# Substitutions in a nanobody designed against carboxymethylenebutenolidase

The target is carboxymethylenebutenolidase from Acidobacteriota.

Target sequence: MSEVVELITEDNHELSGYVARPAGEVRGALVVVQEIFGVNEHIRSVTDGYAREGYLSIAPAMFDRYERNVELGYDAAGWKHAKELASQINLDFAMADVQAAIDWLESETSNAIGVVGFCFGGTVAWLSACRLPSVRAAVGYYGAAVPKFLDEKPQCPVMLHYGQLDEHIPLSIVNTIEAKHPTIPLFTYEGAGHAFNRDVDPTAYHSVAAHEARQRTLRFFQQHLAF

Starting nanobody, numbered sequentially along the chain: QVQLQESGGGLVQPGGSLRLSCAASGSISDFNAMGWYRQTPGNQRELVATITTDGGIDYADSLKGRFTISRENAENTVYLQMNSLKPEDTAIYYCKYIAILEVGIAESYWGQGTQVTVSS

This is the structural model for those sequences.
């Protein structure tokens, strides 16, 4: 079952959250953080997928501070618009938006709360682990800016996923992360490029990598979000 | 908004050495990756080596041990030391610069390429 709710941040910003509810008992709660294309069909499908696995899941609309109802495709026009919105992002505001989603989850369940994010959201998942005490576990997919924040220390378990053929995130970046945080589970996927989990985009999707990363992510959340 | 200036290519005999350099200028991000790719006619560009501002390195497996990448962060310059050169190393060598922006977006820039020819 899915619905849209309204969230209010500590700085009095109103944003939408796409909610997907499990059919049965709730085994955990997740904030799902978008790429730079808004809470589009892909992000809603990812959110629904975690609900099917028993997680009360919410995807906050991270662009609502700048433009409401953003849902972009992956063509040239979509990329141009996405880059314009991304250039306006303030990461302190992004943390406030994630916290508002966490507050909403806490009002709905006593279960532990994790964060999972993709591209831009992968970096946000890292920062959420470092800055938001309520986060019990975080997973980042292809977060290019994670290396810029390696001096911050995660306060909860973190898992990271990267494609070996990602033209914008070469393995030297992954090696930088591993050198600073050698105990963090980090996985790379042969044959996979950027956004390999984006199953609505045939040019990016890599089905084997997406499946393996998803299985690792689900086991990680089962381990760290269990009561 | 990043310009790349490559140098150091040329003709060399088998077994010889060359040192390529690539200087980046313009709007340089505080964290970036630079590296070298090469291309022969009719083929896609292939990785040679990359290095980050923090010293993370990756080499193509087949070139490890013969080629060494390094950088001078104060000058935003990357170097490729190529030793024990073979005819199959003949290619156009392209510098690549990858800017990592605050919000997790990467932007890539390519140099014009420099020819390396290994021939007797």
């Amino acid at each position: 079952m899915s619905e849209v709710v309204e969230l209010i941040t500590e700085d009095n910003h109103e944003l939408s959250g796409y909610v997907a509810r499990p059919a049965g008992e709730v085994r955990g709660a997740l904030v799902v953080v978008q790429e730079i294309f808004g809470v589009n069909e892909h992000i809603r499908s990812v959110t629904d997928g975690y609900a099917r696995e028993g997680y009360l899941s919410i995807a906050p609309a991270m662009f609502d501070r700048y433009e409401r109802n953003v849902e972009l495709g992956y063509d040239a026009a979509g990329w141009k618009h996405a880059k314009e919105l991304a250039s306006q992002i303030n990461l302190d505001f992004a943390m406030a938006d994630v916290q508002a989603a966490i507050d909403w989850l806490e009002s709905e369940t006593s279960n532990a709360i994790g964060v999972v994010g993709f591209c831009f959201g992968g970096t946000v998942a890292w920062l959420s682990a470092c800055r938001l005490p309520s986060v019990r576990a975080a997973v980042g997919y292809y977060g290019a800016a994670v290396p810029k924040f390696l001096d911050e220390k995660p306060q909860c378990p973190v898992m990271l996923h990267y494609g070996q053929l990602d033209e914008h995130i070469p393995l030297s970046i992954v090696n930088t992360i591993e050198a600073k945080h050698p105990t963090i589970p980090l996985f790379t996927y042969e044959g996979a490029g950027h956004a390999f989990n984006r199953d609505v985009d045939p040019t990016a999707y890599h089905s084997v990598a997406a499946h393996e990363a998803r299985q690792r992510t689900l086991r990680f959340f089962q381990q760290h979000l269990a009561f | 908004q990043v310009q790349l200036q490559e140098s150091g290519g040329g003709l060399v005999q088998p077994g010889g050495s060359l040192r390529l350099s690539c200087a980046a200028s313009g709007s340089i991000s505080d964290f970036n990756a630079m590296g070298w790719y090469r291309q022969t006619p009719g083929n896609q560009r292939e990785l040679v080596a990359t290095i980050t501002t923090d010293g993370g390195i990756d080499y193509a497996d087949s070139l490890k041990g013969r080629f060494t990448i390094s950088r001078e962060n104060a000058e935003n310059t990357v170097y490729l030391q190529m030793n024990s050169l073979k005819p199959e190393d003949t290619a156009i060598y392209y510098c690549k610069y990858i800017a990592i922006l605050e919000v997790g977006i990467a932007e890539s820039y390519w140099g014009q390429g420099t020819q390396v020819t290994v021939s007797s």

All structures and effects on binding are computed predictions, and none has been measured.

## The CDR3 loop

The first mutant carries I105L, replacing an isoleucine that rests against target I36 and A86. In the prediction, the substitution appears to boost binding, and the mutant becomes the parent sequence, the best design so far, on which further substitutions are made. Leucine keeps both partners, while binder V103 loses target A86. These contacts do not explain the gain.

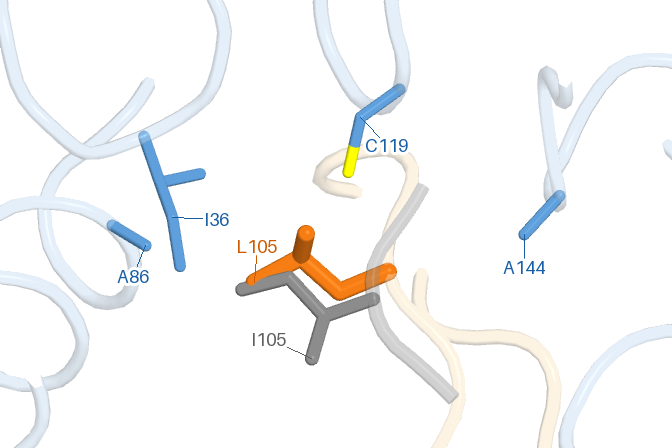
I105L beside target I36, A86, C119 and A144, with the old side chain gray, the new one orange and target residues blue. These views use one predicted model apiece and draw its polar contacts as dashes; some don't hold up in repeat predictions, and the text doesn't count them.

I100V shortens a residue that touches target A145, K148 and I173 and forms a backbone hydrogen bond to K148. It probably makes no difference to predicted binding and is not kept. Valine retains the A145 and K148 contacts, suggesting that the I173 contact and the hydrogen bond are dispensable here.

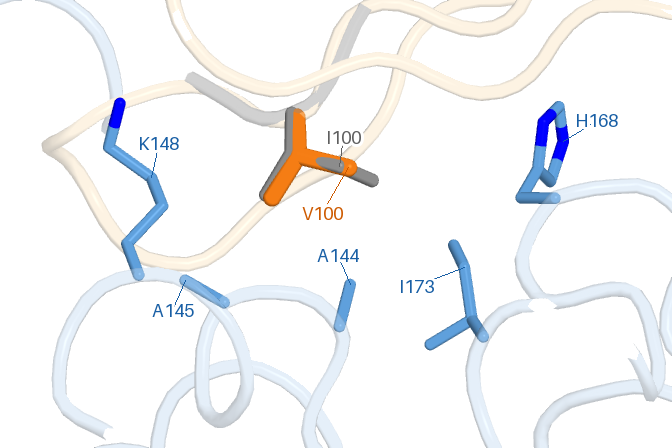
I100V among target A144, A145, K148, H168 and I173.

A106P replaces an alanine lying against target H168. Per the model, it probably boosts affinity, and it joins the parent sequence. Proline touches target A144 as well as H168. Binder E102 gains target K148 and F149, and binder G56 gains a backbone hydrogen bond to target T176, although binder I100 loses its bond to K148. Proline restricts the backbone and may hold CDR3 in a better-fitting shape.

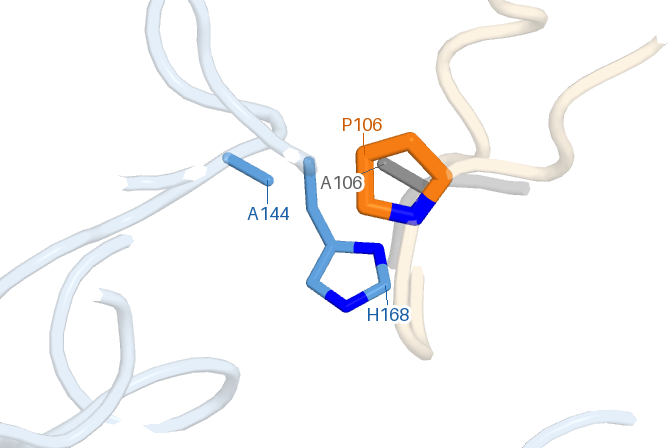
A106P beside target A144 and H168.

## CDR2 at target S172 and T176

T52Y enlarges a threonine that contacts target S172 and I173 and hydrogen-bonds to T176. According to the prediction, it may render the nanobody a weaker binder than the parent sequence, and it is dropped. Tyrosine meets target P170 instead, and the nanobody shifts, losing CDR1 contacts despite a new salt bridge between binder K96 and target E167. The ring probably cannot fit in the threonine's space.

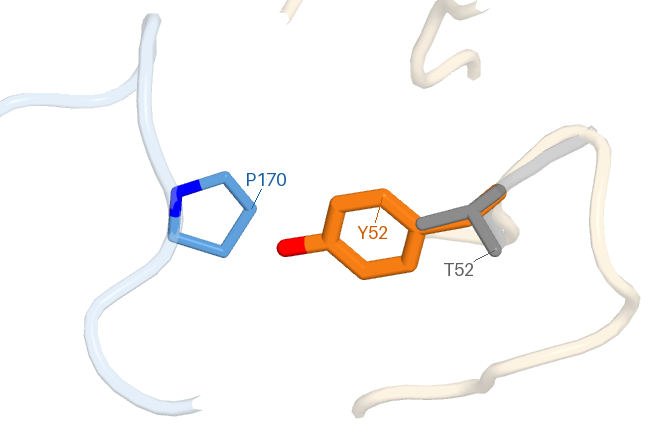
T52Y near target P170, with the old binder overlaid on the new pose.

## CDR3 and the neighboring CDR1

P106L removes the proline that touches target A144 and H168. The modelled complex is likely far looser than with the parent sequence, so proline stays. Leucine keeps only H168, and binder L105 leaves target W79, H168 and H194 for A86. This supports a role for proline in positioning its neighbor.

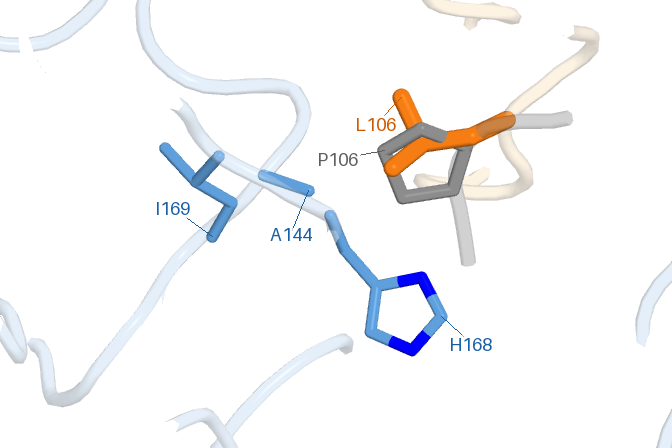
P106L beside target A144, H168 and I169.

E102F puts an aromatic ring in place of a glutamate contacting target L91, K148 and F149. It appears to compromise predicted binding and is discarded. Phenylalanine keeps K148 and F149 but loses L91, and the hydrogen bond from binder G56 disappears. A negative charge may suit the surroundings of K148, although no salt bridge is modelled there.

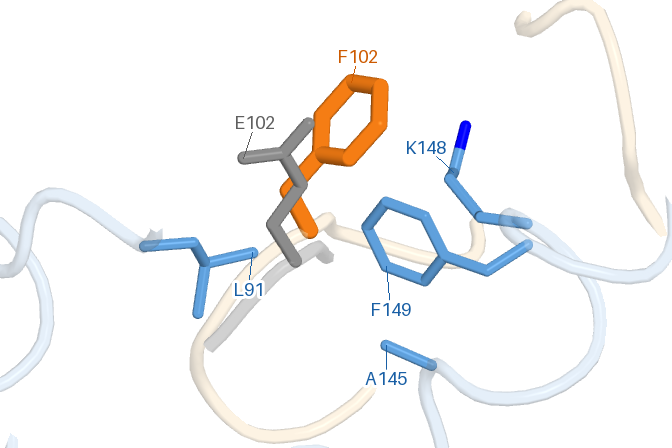
E102F among target L91, A145, K148 and F149.

L105K introduces a charge at a leucine that now lies against target W79, H168 and H194. It probably leaves computed binding unchanged, and leucine is retained. Lysine still touches W79 and H168, so its long hydrocarbon stem may stand in for leucine.

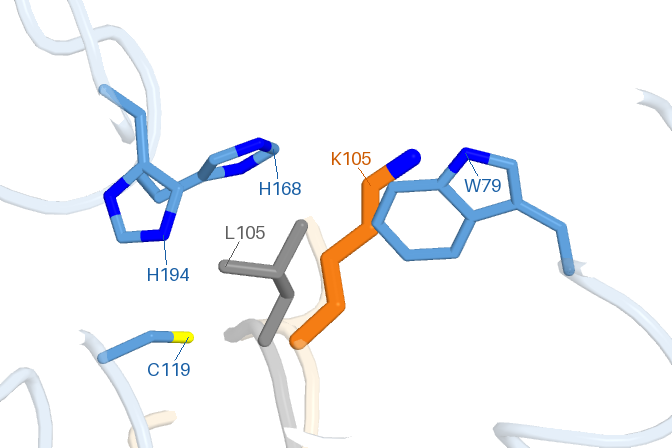
L105K among target W79, C119, H168 and H194.

In CDR1, F31T replaces a ring resting on target P147 and T176. Per the model, it probably does not alter affinity, and the parent sequence stands. Threonine touches target P147 and K148, while binder A33 loses target I173. An aromatic side chain seems unnecessary here.

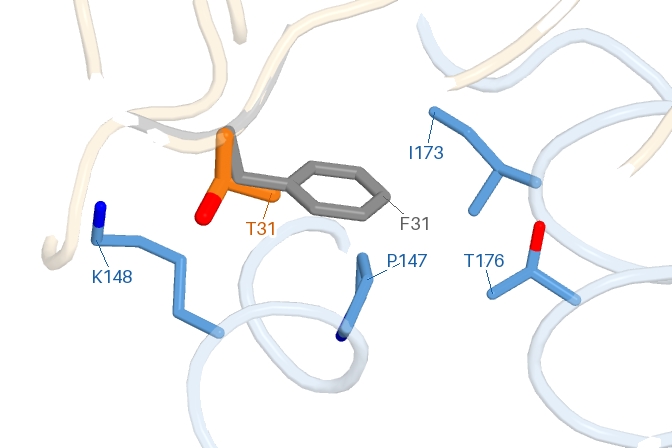
F31T near target P147, K148, I173 and T176.

A double mutant combines I100G, at a residue touching target K148 and I173, with L105W, at one touching target W79, H168 and H194. The pair may make binding much weaker, the model predicts, and is not adopted. Glycine has no stable target contact, whereas tryptophan keeps leucine's partners and adds target I36, K83 and C119. Binder D54 and G56 lose target T176. Loop flexibility or crowding could be responsible, but the two substitutions' effects cannot be separated.

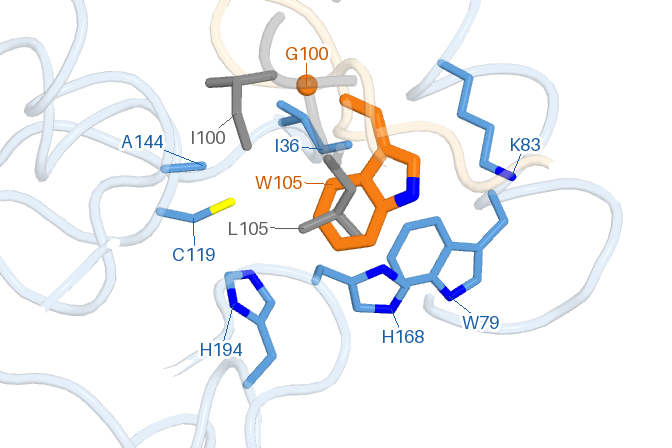
I100G and L105W with target I36, W79, K83, C119, H168 and H194.

V103L lengthens a valine seated among target A86, I89, L91 and F120. The predicted complex is likely looser, and valine stays. Leucine loses A86 and keeps the rest, suggesting that this hydrophobic patch prefers the more compact shape.

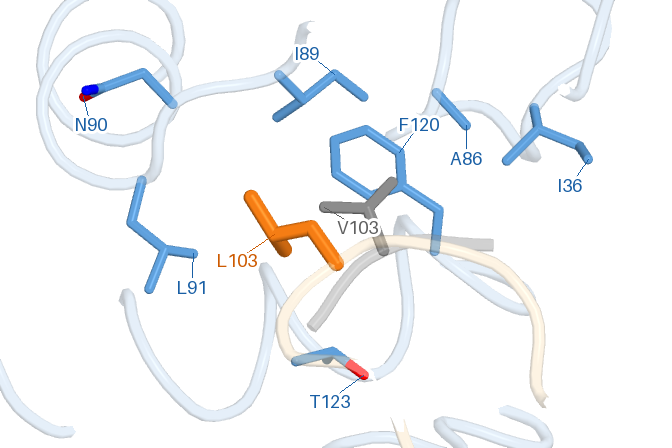
V103L among target A86, I89, L91 and F120.

## The face spanning target K148, P170 and T176

T50Y replaces a CDR2 threonine hydrogen-bonded to target S172. In the calculation, it appears to compromise binding severely and is rejected. Tyrosine gives up that bond for contact with target P170, and the nanobody moves, pulling binder F31 off target P147 and T176. As at position 52, a large ring seems to displace a closely fitted surface.

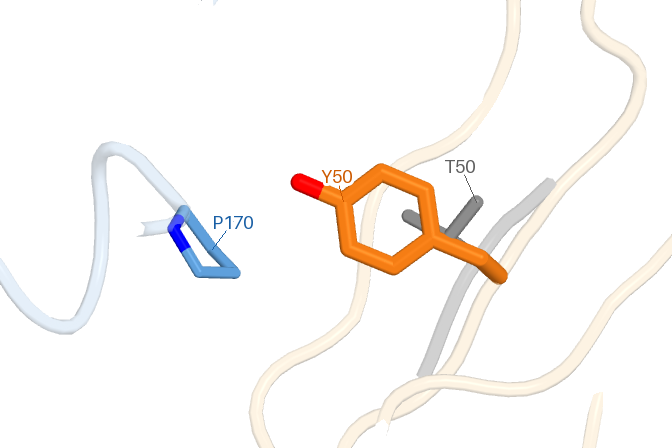
T50Y near target P170, with the old binder overlaid on the new pose.

The next mutant pairs F31G, removing the ring on target P147 and T176, with I100L, reshaping the residue on target K148 and I173. Together they probably impair predicted binding, and neither is kept. Glycine only grazes K148, while leucine preserves both of isoleucine's partners. Binder G56, E102 and V103 also lose contacts. Removing the side chain at position 31 is a plausible cause, but neither substitution is tested alone.

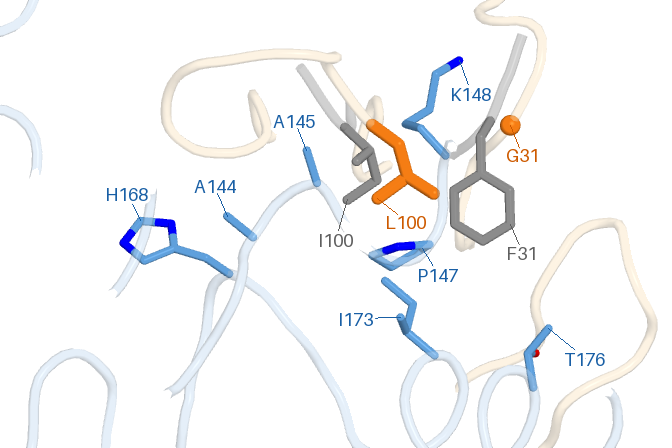
F31G and I100L with target P147, K148, I173 and T176.

G56R and I98L together alter the glycine whose backbone bonds to target T176 and the isoleucine against target P170. Per the model, they probably lower affinity, leaving the parent sequence unchanged. Arginine lies along target N175 and T176 without the backbone bond, leucine keeps P170, and binder D54 gains a hydrogen bond to T176. The cost could come from losing glycine's backbone geometry or from a poorer fit at position 98.

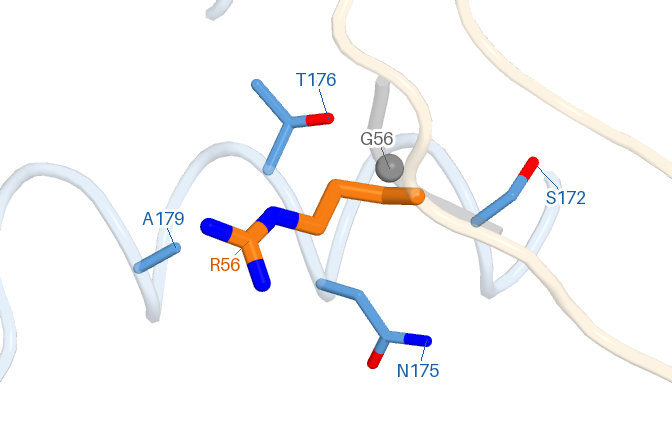
G56R beside target S172, N175, T176 and A179.

A33L enlarges a CDR1 alanine touching target I173. It may render the nanobody less potent in predicted binding and is set aside. Leucine still touches I173, but binder T50 loses its hydrogen bond to target S172, binder T52 loses contact with that serine, and binder D54 approaches the like-charged target D151. The added bulk probably disturbs the seating of CDR2.

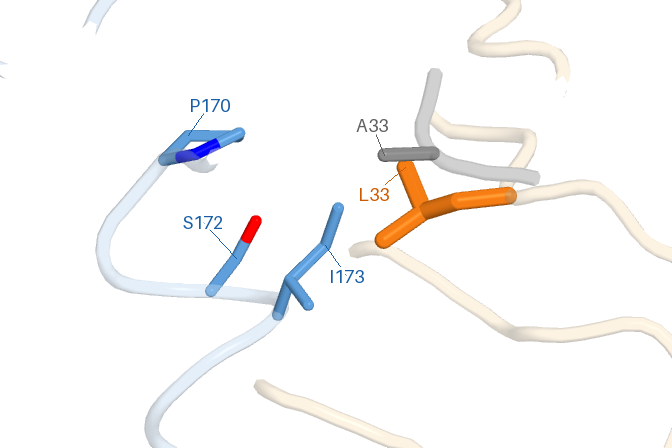
A33L beside target P170, S172 and I173.

G56F with P106A changes the glycine bonded to target T176 and reverts the proline on target A144 and H168. The modelled complex is likely much looser, and both are discarded. Phenylalanine touches target N175, T176 and A179 without the backbone bond, alanine keeps only H168, and binder T52 loses its hydrogen bond to T176. The earlier results at position 106 suggest that the reversion contributes, while the share of G56F is unresolved.

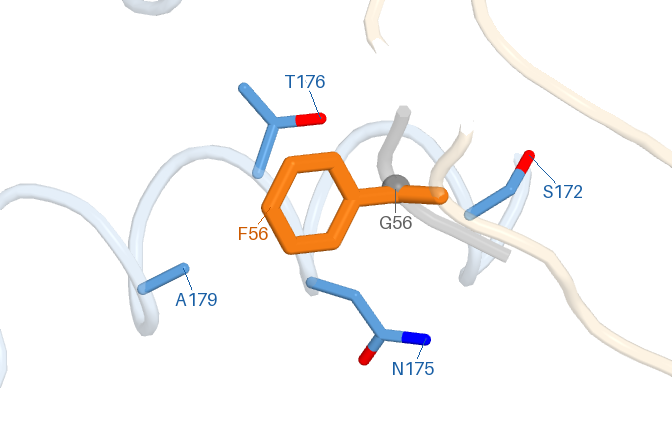
G56F beside target S172, N175, T176 and A179.

A33V with I100V enlarges the alanine on target I173 and trims the isoleucine on target K148 and I173. In the prediction, the pair appears to boost binding, and both enter the parent sequence. Binder V33 reaches target P170 as well as I173, binder V100 keeps K148, and binder F31 gains K148. Valine at position 33 may fill space that leucine overfills. The neutral result for I100V points toward A33V as the source of the gain, but it comes from a sequence without P106, so this remains an inference.

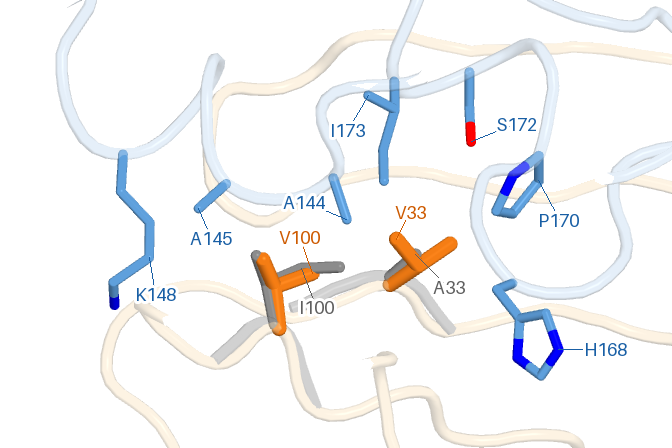
A33V and I100V with target K148, P170, S172 and I173.

## The whole interface

The best design carries A33V, I100V, I105L and P106 in place of the starting alanine (A106P). It is predicted to bind far better than the starting nanobody, and its interface is modelled with confidence.

Final sequence: QVQLQESGGGLVQPGGSLRLSCAASGSISDFNVMGWYRQTPGNQRELVATITTDGGIDYADSLKGRFTISRENAENTVYLQMNSLKPEDTAIYYCKYIAVLEVGLPESYWGQGTQVTVSS

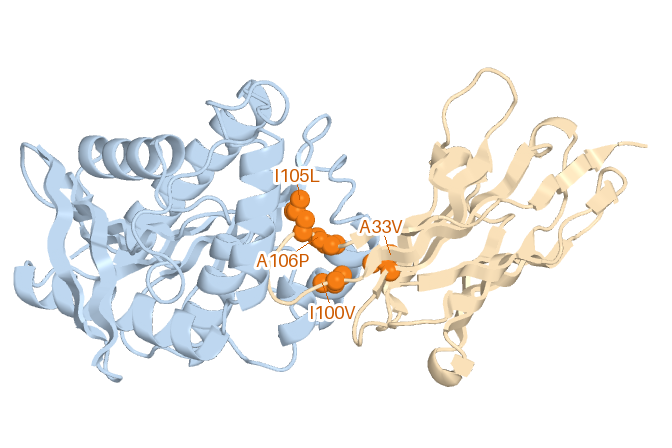
The final complex, with the target pale blue, the binder pale orange and side chains that differ from the start as orange spheres.

In CDR3, the predictions favor proline at position 106 against target A144 and H168, and compact valine at 103 in the patch formed by target A86, I89, L91 and F120. Glutamate is preferred to phenylalanine at 102, near target K148. Leucine suits 105, beside target W79 and H168, with lysine tolerated, and either valine or isoleucine serves at 100.

Along the target stretch from P170 to T176, the predictions favor small binder residues: valine at 33 and hydrogen-bonding threonines at 50 and 52. Position 31 accepts phenylalanine or threonine. Keeping glycine at 56 and isoleucine at 98 is supported only by double mutants.

The predictions argue against tyrosine at binder position 50 or 52 and leucine at 33, 103 or 106, and less certainly against glycine at 31 or 100 and tryptophan at 105. Overall, they favor closely fitting side chains and a constrained CDR3 over added bulk.